User: The target is a Streptomyces NAD-dependent epimerase/dehydratase family protein.

Target sequence: MRVLVAGATGAVGRQLVPRLEAAGHEVVGVSRRGPRPVDVLDAGAVRRTVSELPEAVVLRYGILYGPGTWYAPGGAVAASLAGDPEARFLGSTAADASVSSFVHVADAADAAVRALAWPSGAYNVVDDEPAAGHDWLPVLADALGVPAPERAEGRTPWARGAVNARARALGWAPVRPSWRTGFTDQGV

Starting minibinder: MKKITVIILNVDGRGLTAEEFRKKLDREILEAFKSAKEYGFDVDKLIVNVLEYNPEWDDIIAQIV

Folding the sequences together gives this model.
């Protein structure tokens, strides 16, 4: 089929486009345009257009790791943990009780290929192991060869992790089932 | 008319309020559909991936699916 991919040059896009092509799809990659004034946006027109579609799927990705991500060796997270004042990492490096879910970019791309056939709905695309900041930050820091942050108090109330049961019921499964081993095996 | 599936990768909501995320998502969808129209296609399926999902966005996501 024909597939238009917005974000084709990003970390997931670089994994996704070859997979779509290998599956026999014709891919049209498009660049995202610059910012536009929000006052010209008609949310009612967007909702009407989307409501007229036969099918719509939302993939809720966990925190992405692997080639080209902030969590890869030499990425923004490593720079931030090493104390680089120029680090441009927008996420939290607090080793607190907040629970996150992770997914490798290759597994995220595989889910997007499979989602071409999925029924309308929302699907969590995450590995099998939700991760408290106390647990994953030290493991990531060790895998990246940078200092682990000090243990911190507190948690973000909505950070509860996620389960992948719906995507698994449709035949998706993570090749890298846990960040614990995946952080040291991010691939090339 | 020729049909196309649209995949919008990596709609990042980090640091955004629910209203800011809604506006960003609507813009991404509108721009992608505009691009499909410029190539001469009608969109018949939409796949959106959202980074670091926040449950406060459940009502926004429900309007898509």
């Amino acid at each position: 089929m024909r597939v238009l991919v917005a974000g084709a040059t990003g970390a997931v896009g670089r994994q996704l486009v070859p997979r779509l092509e290998a599956a026999g799809h014709e891919v049209v990659g498009v660049s995202r345009r610059g910012p536009r004034p929000v006052d010209v946006l008609d949310a009612g027109a967007v909702r009407r257009t989307v409501s007229e579609l036969p099918e719509a799927v939302v993939l809720r990705y966990g925190i992405l790791y692997g080639p080209g991500t902030w969590y890869a060796p030499g990425g923004a997270v490593a720079a931030s943990l090493a104390g680089d004042p120029e680090a441009r990492f927008l996420g939290s490096t607090a080793a607190d009780a907040s629970v996150s879910s992770f997914v490798h970019v290759a597994d995220a791309a595989d889910a997007a290929v499979r989602a071409l056939a999925w029924p309308s709905g929302a699907y969590n695309v995450v590995d099998d192991e939700p991760a408290a900041g106390h647990d994953w930050l030290p493991v990531l820091a060790d895998a990246l060869g940078v200092p682990a942050p000090e243990r911190a108090e507190g948690r973000t109330p909505w950070a509860r992790g996620a389960v992948n049961a719906r995507a698994r019921a449709l035949g998706w499964a993570p090749v890298r089932p846990s960040w614990r081993t995946g952080f040291t095996d991010q691939g090339v | 008319m020729k049909k196309i599936t649209v995949i919008i990768l990596n709609v990042d909501g980090r640091g955004l309020t629910a209203e800011e995320f809604r506006k960003k998502l609507d813009r991404e969808i509108l721009e992608a559909f505009k691009s499909a129209k410029e190539y001469g296609f009608d969109v018949d399926k939409l796949i959106v991936n959202v980074l670091e999902y926040n449950p406060e966005w459940d009502d926004i996501i429900a309007q898509i699916v």

Model: Every structure and binding effect here is computed, not measured.

User: What does K23E+D26E+R27K+F33L do? On the target, Lys23 grazes Leu41, Asp26 meets Leu41 and Val46, Arg27 meets Arg36 and Val38, and Phe33 covers Thr49 and Leu53.

Model: It comes out level in the prediction, so the starting design remains the incumbent. Binder Lys27 gains a salt bridge to target Asp39, while the smaller Leu33 hardly reaches Leu53. Gain and loss may cancel.

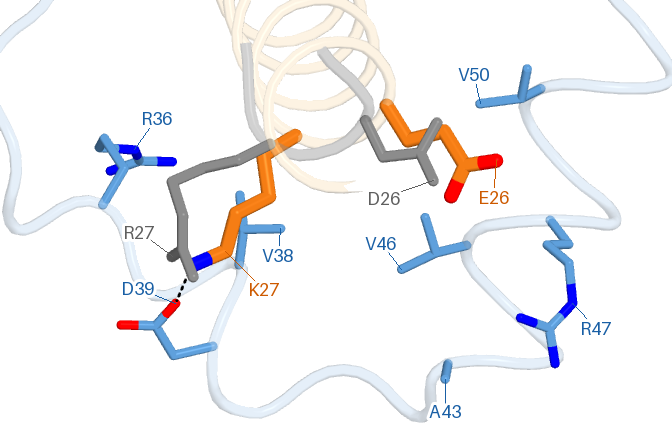
R27K and D26E near target Val38, Asp39 and Val46, with old side chains gray, new ones orange and target residues blue. In every panel, a dashed line is a polar contact in that particular model; a bond that most other predictions lack is treated as absent in the text.

User: And R14Y+L30A? The binder's loop residue Arg14 rests on target Trp70, and its helical Leu30 on target Val46.

Model: This mutant comes out ahead and becomes the incumbent. Tyr14 lies against target Trp70 and Leu90 and hydrogen-bonds to the Leu90 and Gly91 backbone, while Ala30 only brushes Val46. A ring bearing a hydroxyl plausibly suits that loop, though neither mutation is tested alone.

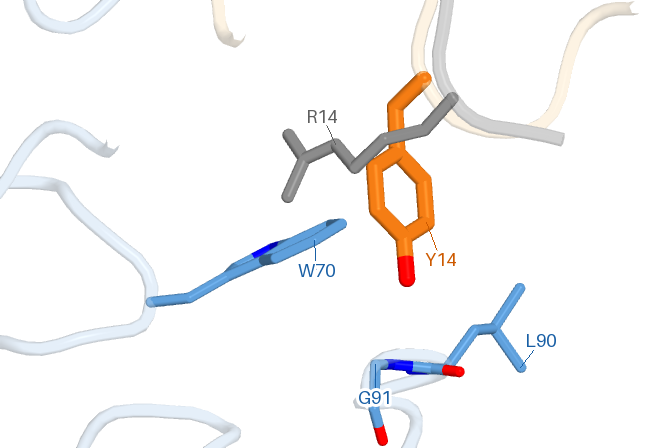
R14Y beside target Trp70, Leu90 and Gly91.

User: What about V11F+E31I+Y53F+V65L? Val11 and Glu31 graze target Arg32, Tyr53 meets target Arg60 and Tyr61, and Val65 sits against the target's Ala56 to Val58 strand.

Model: It falls behind in the prediction. Phe53 adds target Asn124, Val126 and Ala162, and Leu65 adds Ala122, but Phe11 finds no steady partner. The contacts don't explain the decline.

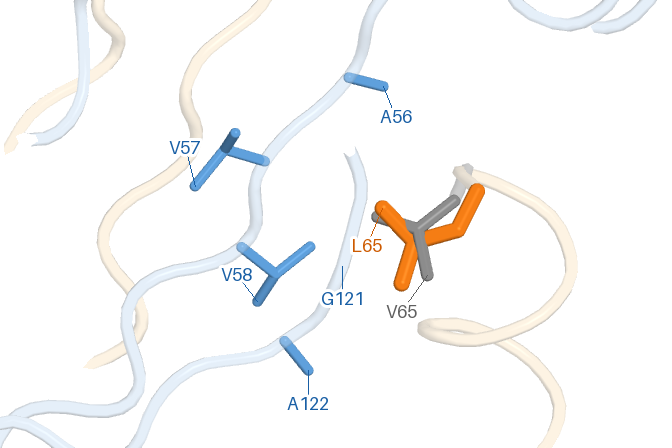
V65L near target Val57, Val58 and Ala122.

User: How does I7L+I61W fare? Strand residue Ile7 touches target Leu4, and Ile61, in the binder's second helix, touches target Val58.

Model: The prediction puts it behind. Both keep their partners, but binder Val65 loses Val58. The bulky tryptophan may crowd that patch, or leucine may suit the strand less.

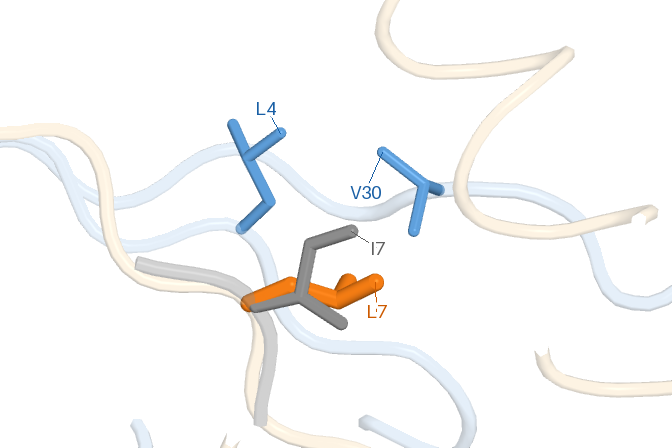
I7L beside target Leu4 and Val30.

User: And A36E+Q63Y, in the binder's helices? Ala36 skims target Leu4, and Gln63 hydrogen-bonds to target Arg47.

Model: It comes out far behind, with no reliable binding arrangement to inspect. Placing a charge beside hydrophobic Leu4 could be costly, but that is conjecture.

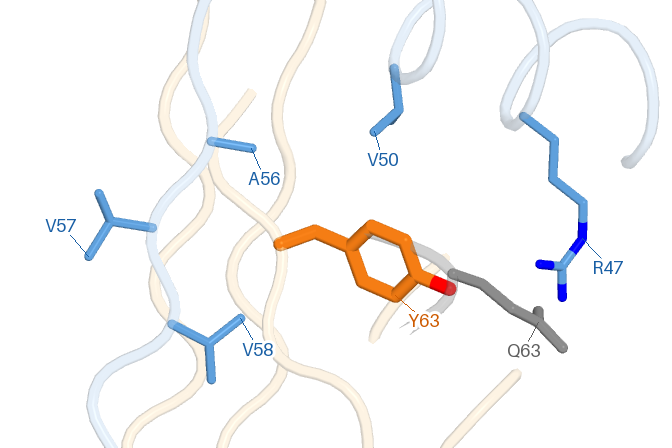
Q63Y laid onto the incumbent's pose, near target Arg47 and Val50.

User: What of N10D+R22K+F41W+I47L? Asn10 hydrogen-bonds to target Ala6 and Gly7, Arg22 nears target Arg47, Phe41 meets target Arg2 and Val28, and Ile47 meets target Val57, Ala115 and Leu116.

Model: This one lands behind the incumbent. Asp10 loses those hydrogen bonds, and Leu47 trades Val57 and Leu116 for Leu59 and Ala112. Lys22 and Trp41 keep the same neighbors, so the strand mutations seem the likelier cause.

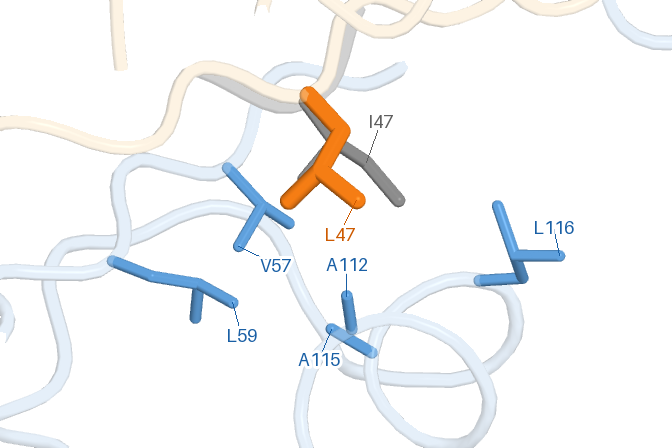
I47L among target Val57, Leu59, Ala112, Ala115 and Leu116.

User: And I8W+V11E+K45F+N49F, in the binder's strands? Ile8 contacts target Val3, Leu16 and Leu20, and Val11 grazes Arg32. Lys45 bonds to target Glu55 and the backbone around Leu116, and Asn49 to Tyr61.

Model: The mutant trails far behind in the prediction. Trp8 loses both packing and strand pairing, while Phe45 and Phe49 still touch the target but lack the polar bonds. Tryptophan is probably too large here, and phenylalanine cannot replace lysine's charged tip.

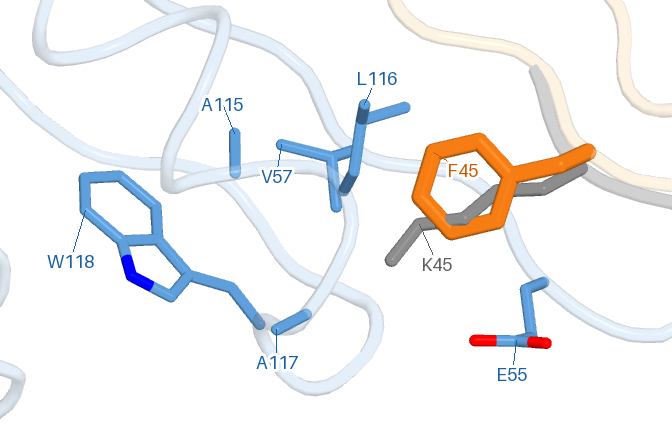
K45F near target Glu55, Val57 and Leu116.

User: What happens with T5G+V6Y+I7S+V50I? Thr5 hydrogen-bonds to target Arg2, Ile7 touches target Leu4, and Val6 and Val50 pair with target strands.

Model: It comes out about even and is not kept. Tyr6 adds target Met1 and Val3, Ser7 bonds to Leu4's backbone, and Ile50 reaches Val58. Backbone pairing survives, which may explain the tolerance.

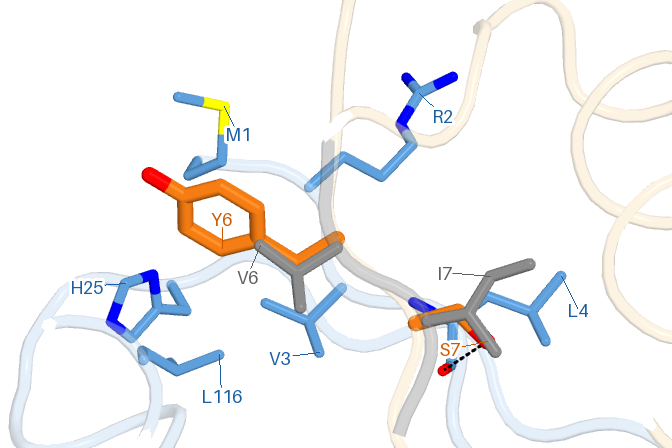
V6Y and I7S beside target Met1, Val3 and Leu4.

User: And K3E+K34E+S35D+E52A? Lys3 forms a salt bridge with target Glu26, Lys34 has no steady partner, Ser35 skims target Leu4 and Val30, and Glu52 skims the region around target Tyr61.

Model: The prediction places it ahead, making it the incumbent. Asp35 meets Val30 and forms a salt bridge with target Arg36. Glu3 bonds to target Arg2's backbone despite nearby Glu26, while Glu34 and Ala52 make no lasting contact. The new charge pair may help, though its share is unknown.

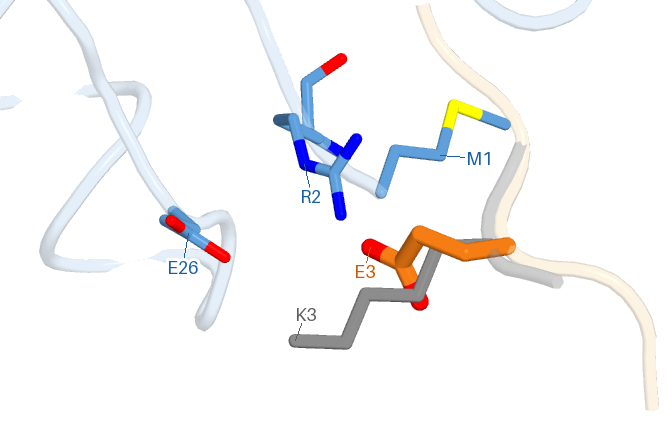
K3E near target Arg2 and Glu26.

User: How about L46F+Q63K? Strand residue Leu46 rests against target Val50, and Gln63 now just brushes target Arg47.

Model: It comes out behind. Phe46 meets target Leu53 and Ala56 instead, and binder Ile47 and Val65 both lose target Val57. The larger ring seems to disturb neighboring packing.

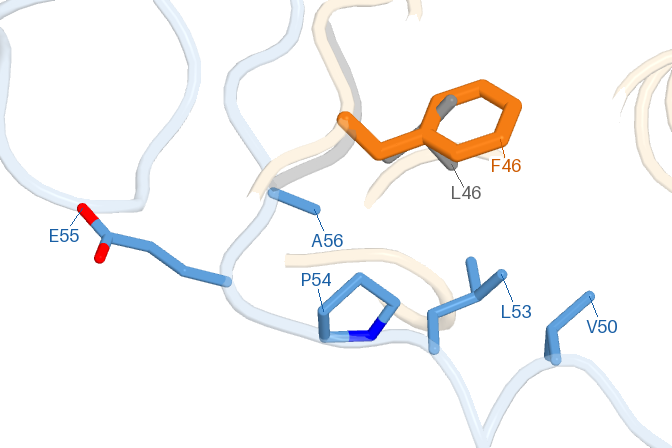
L46F among target Val50, Leu53 and Ala56.

User: And E3R+D26N? Glu3 lies against target Arg2, and Asp26 now pairs with target Arg47.

Model: The prediction is roughly a tie, so the incumbent stays. Arg3 gains a salt bridge to target Glu26, while Asn26 gives one up and touches target Ala43 and Val46, possibly an even trade.

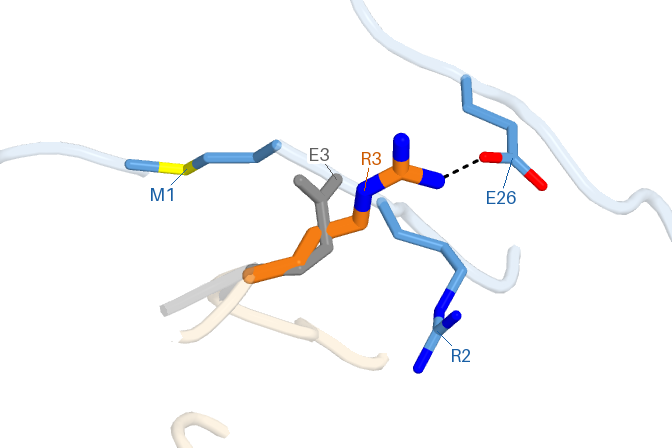
E3R near target Arg2 and Glu26.

User: What does E3M+Y14E+E31P+Y53R do? Glu3 contacts target Arg2, Tyr14 target Trp70 and Leu90, Glu31 target Arg32, and Tyr53 target Arg60.

Model: It ends up far behind. Glu14 loses the loop contacts, Pro31 loses a salt bridge and may distort the helix, and Arg53 brings positive charge beside Arg60. Any of these could contribute.

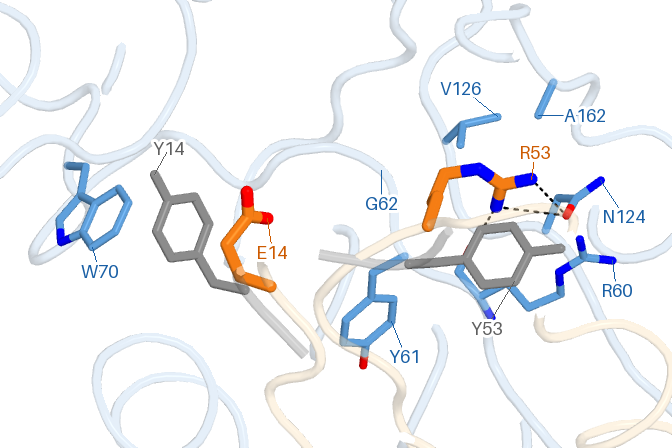
Y53R and Y14E with target Arg60, Tyr61 and Trp70.

User: And R22K+F41N? Arg22 sits near target Arg47, and loop residue Phe41 covers target Arg2, Leu4 and Val28.

Model: This mutant draws level, leaving the incumbent in place. Neither new residue contacts the target steadily, suggesting that Phe41's packing is dispensable.

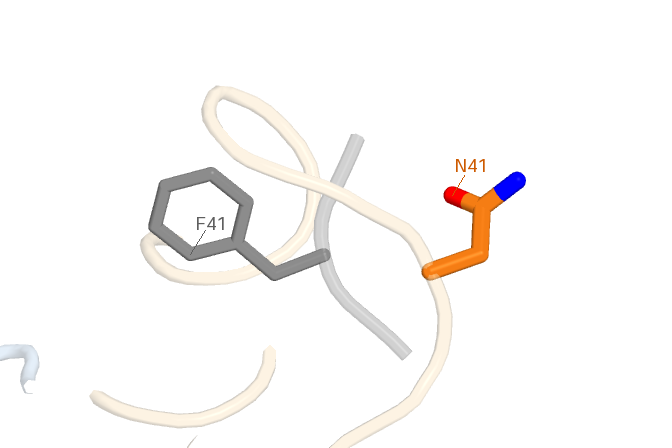
F41N, with the incumbent laid onto the mutant's pose.

User: What about E3K+A30E+E31L+Y53P? In order, the old residues touch target Arg2, Leu41, Arg32 and Arg60.

Model: It comes out far behind in the prediction, and the binder shifts position. Glu30 meets hydrophobic target Val46, Leu31 loses the salt bridge, and Pro53 scarcely reaches Arg60. Pairing with target Arg2 also breaks, so the damage is probably spread out.

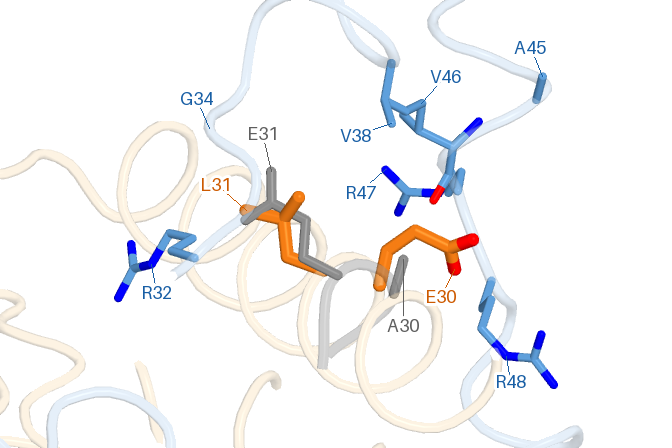
E31L and A30E near target Arg32, Val38 and Val46.

User: And E3D+R22E+F41Y+I64V? Glu3 bonds to target Arg2, Arg22 nears target Arg47, Phe41 covers target Arg2, Leu4 and Val28, and Ile64 touches target Val58.

Model: The prediction leaves it behind. The shorter Asp3 loses its hydrogen bond, Glu22 finds no partner, Tyr41 keeps only Arg2, and Val64 retains Val58. Similar losses at positions 3 and 41 are tolerated in other mutants, so the cause is unclear.

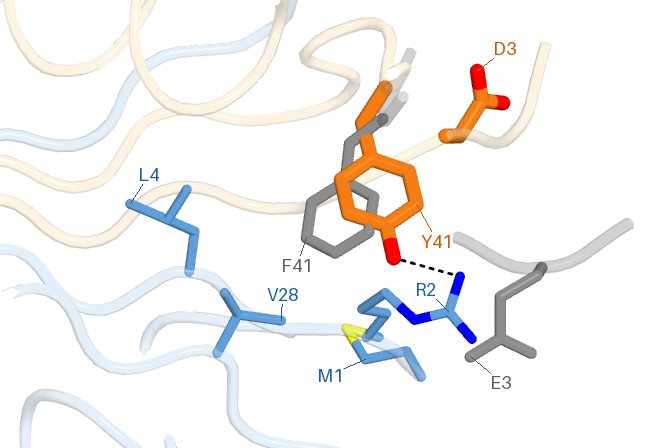
F41Y and E3D near target Arg2, Leu4 and Val28.

User: Which design is best overall, and what does this target want?

Model: The best predicted design carries R14Y+L30A and K3E+K34E+S35D+E52A: MKEITVIILNVDGYGLTAEEFRKKLDREIAEAFEDAKEYGFDVDKLIVNVLAYNPEWDDIIAQIV

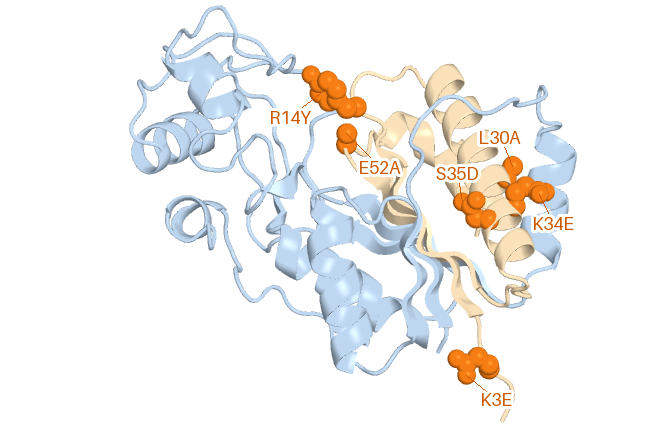
The final complex, with the target pale blue, the binder pale orange and side chains that differ from the start as orange spheres.

The predictions favor two binder strands pairing with the target's backbone, along Arg2 to Ala6 and Glu55 to Tyr61. Those binder strands carry aliphatic side chains at Ile8, Leu46 and Ile47, and hydrogen-bonding ones at Lys45 and Asn49.

Around this core, they favor binder Tyr14 against target Trp70 and Leu90, binder Tyr53 against target Arg60, and acidic binder residues 31 and 35 facing target Arg32 and Arg36. Binder positions 3, 5, 6 and 26 appear more forgiving.

They disfavor bulky aromatics at binder positions 8, 45, 46 and 49, and replacing Glu31 and Tyr53 together. Extra hydrophobic contact does not reliably improve predicted binding. Because every mutant combines mutations, each single-position preference remains an inference.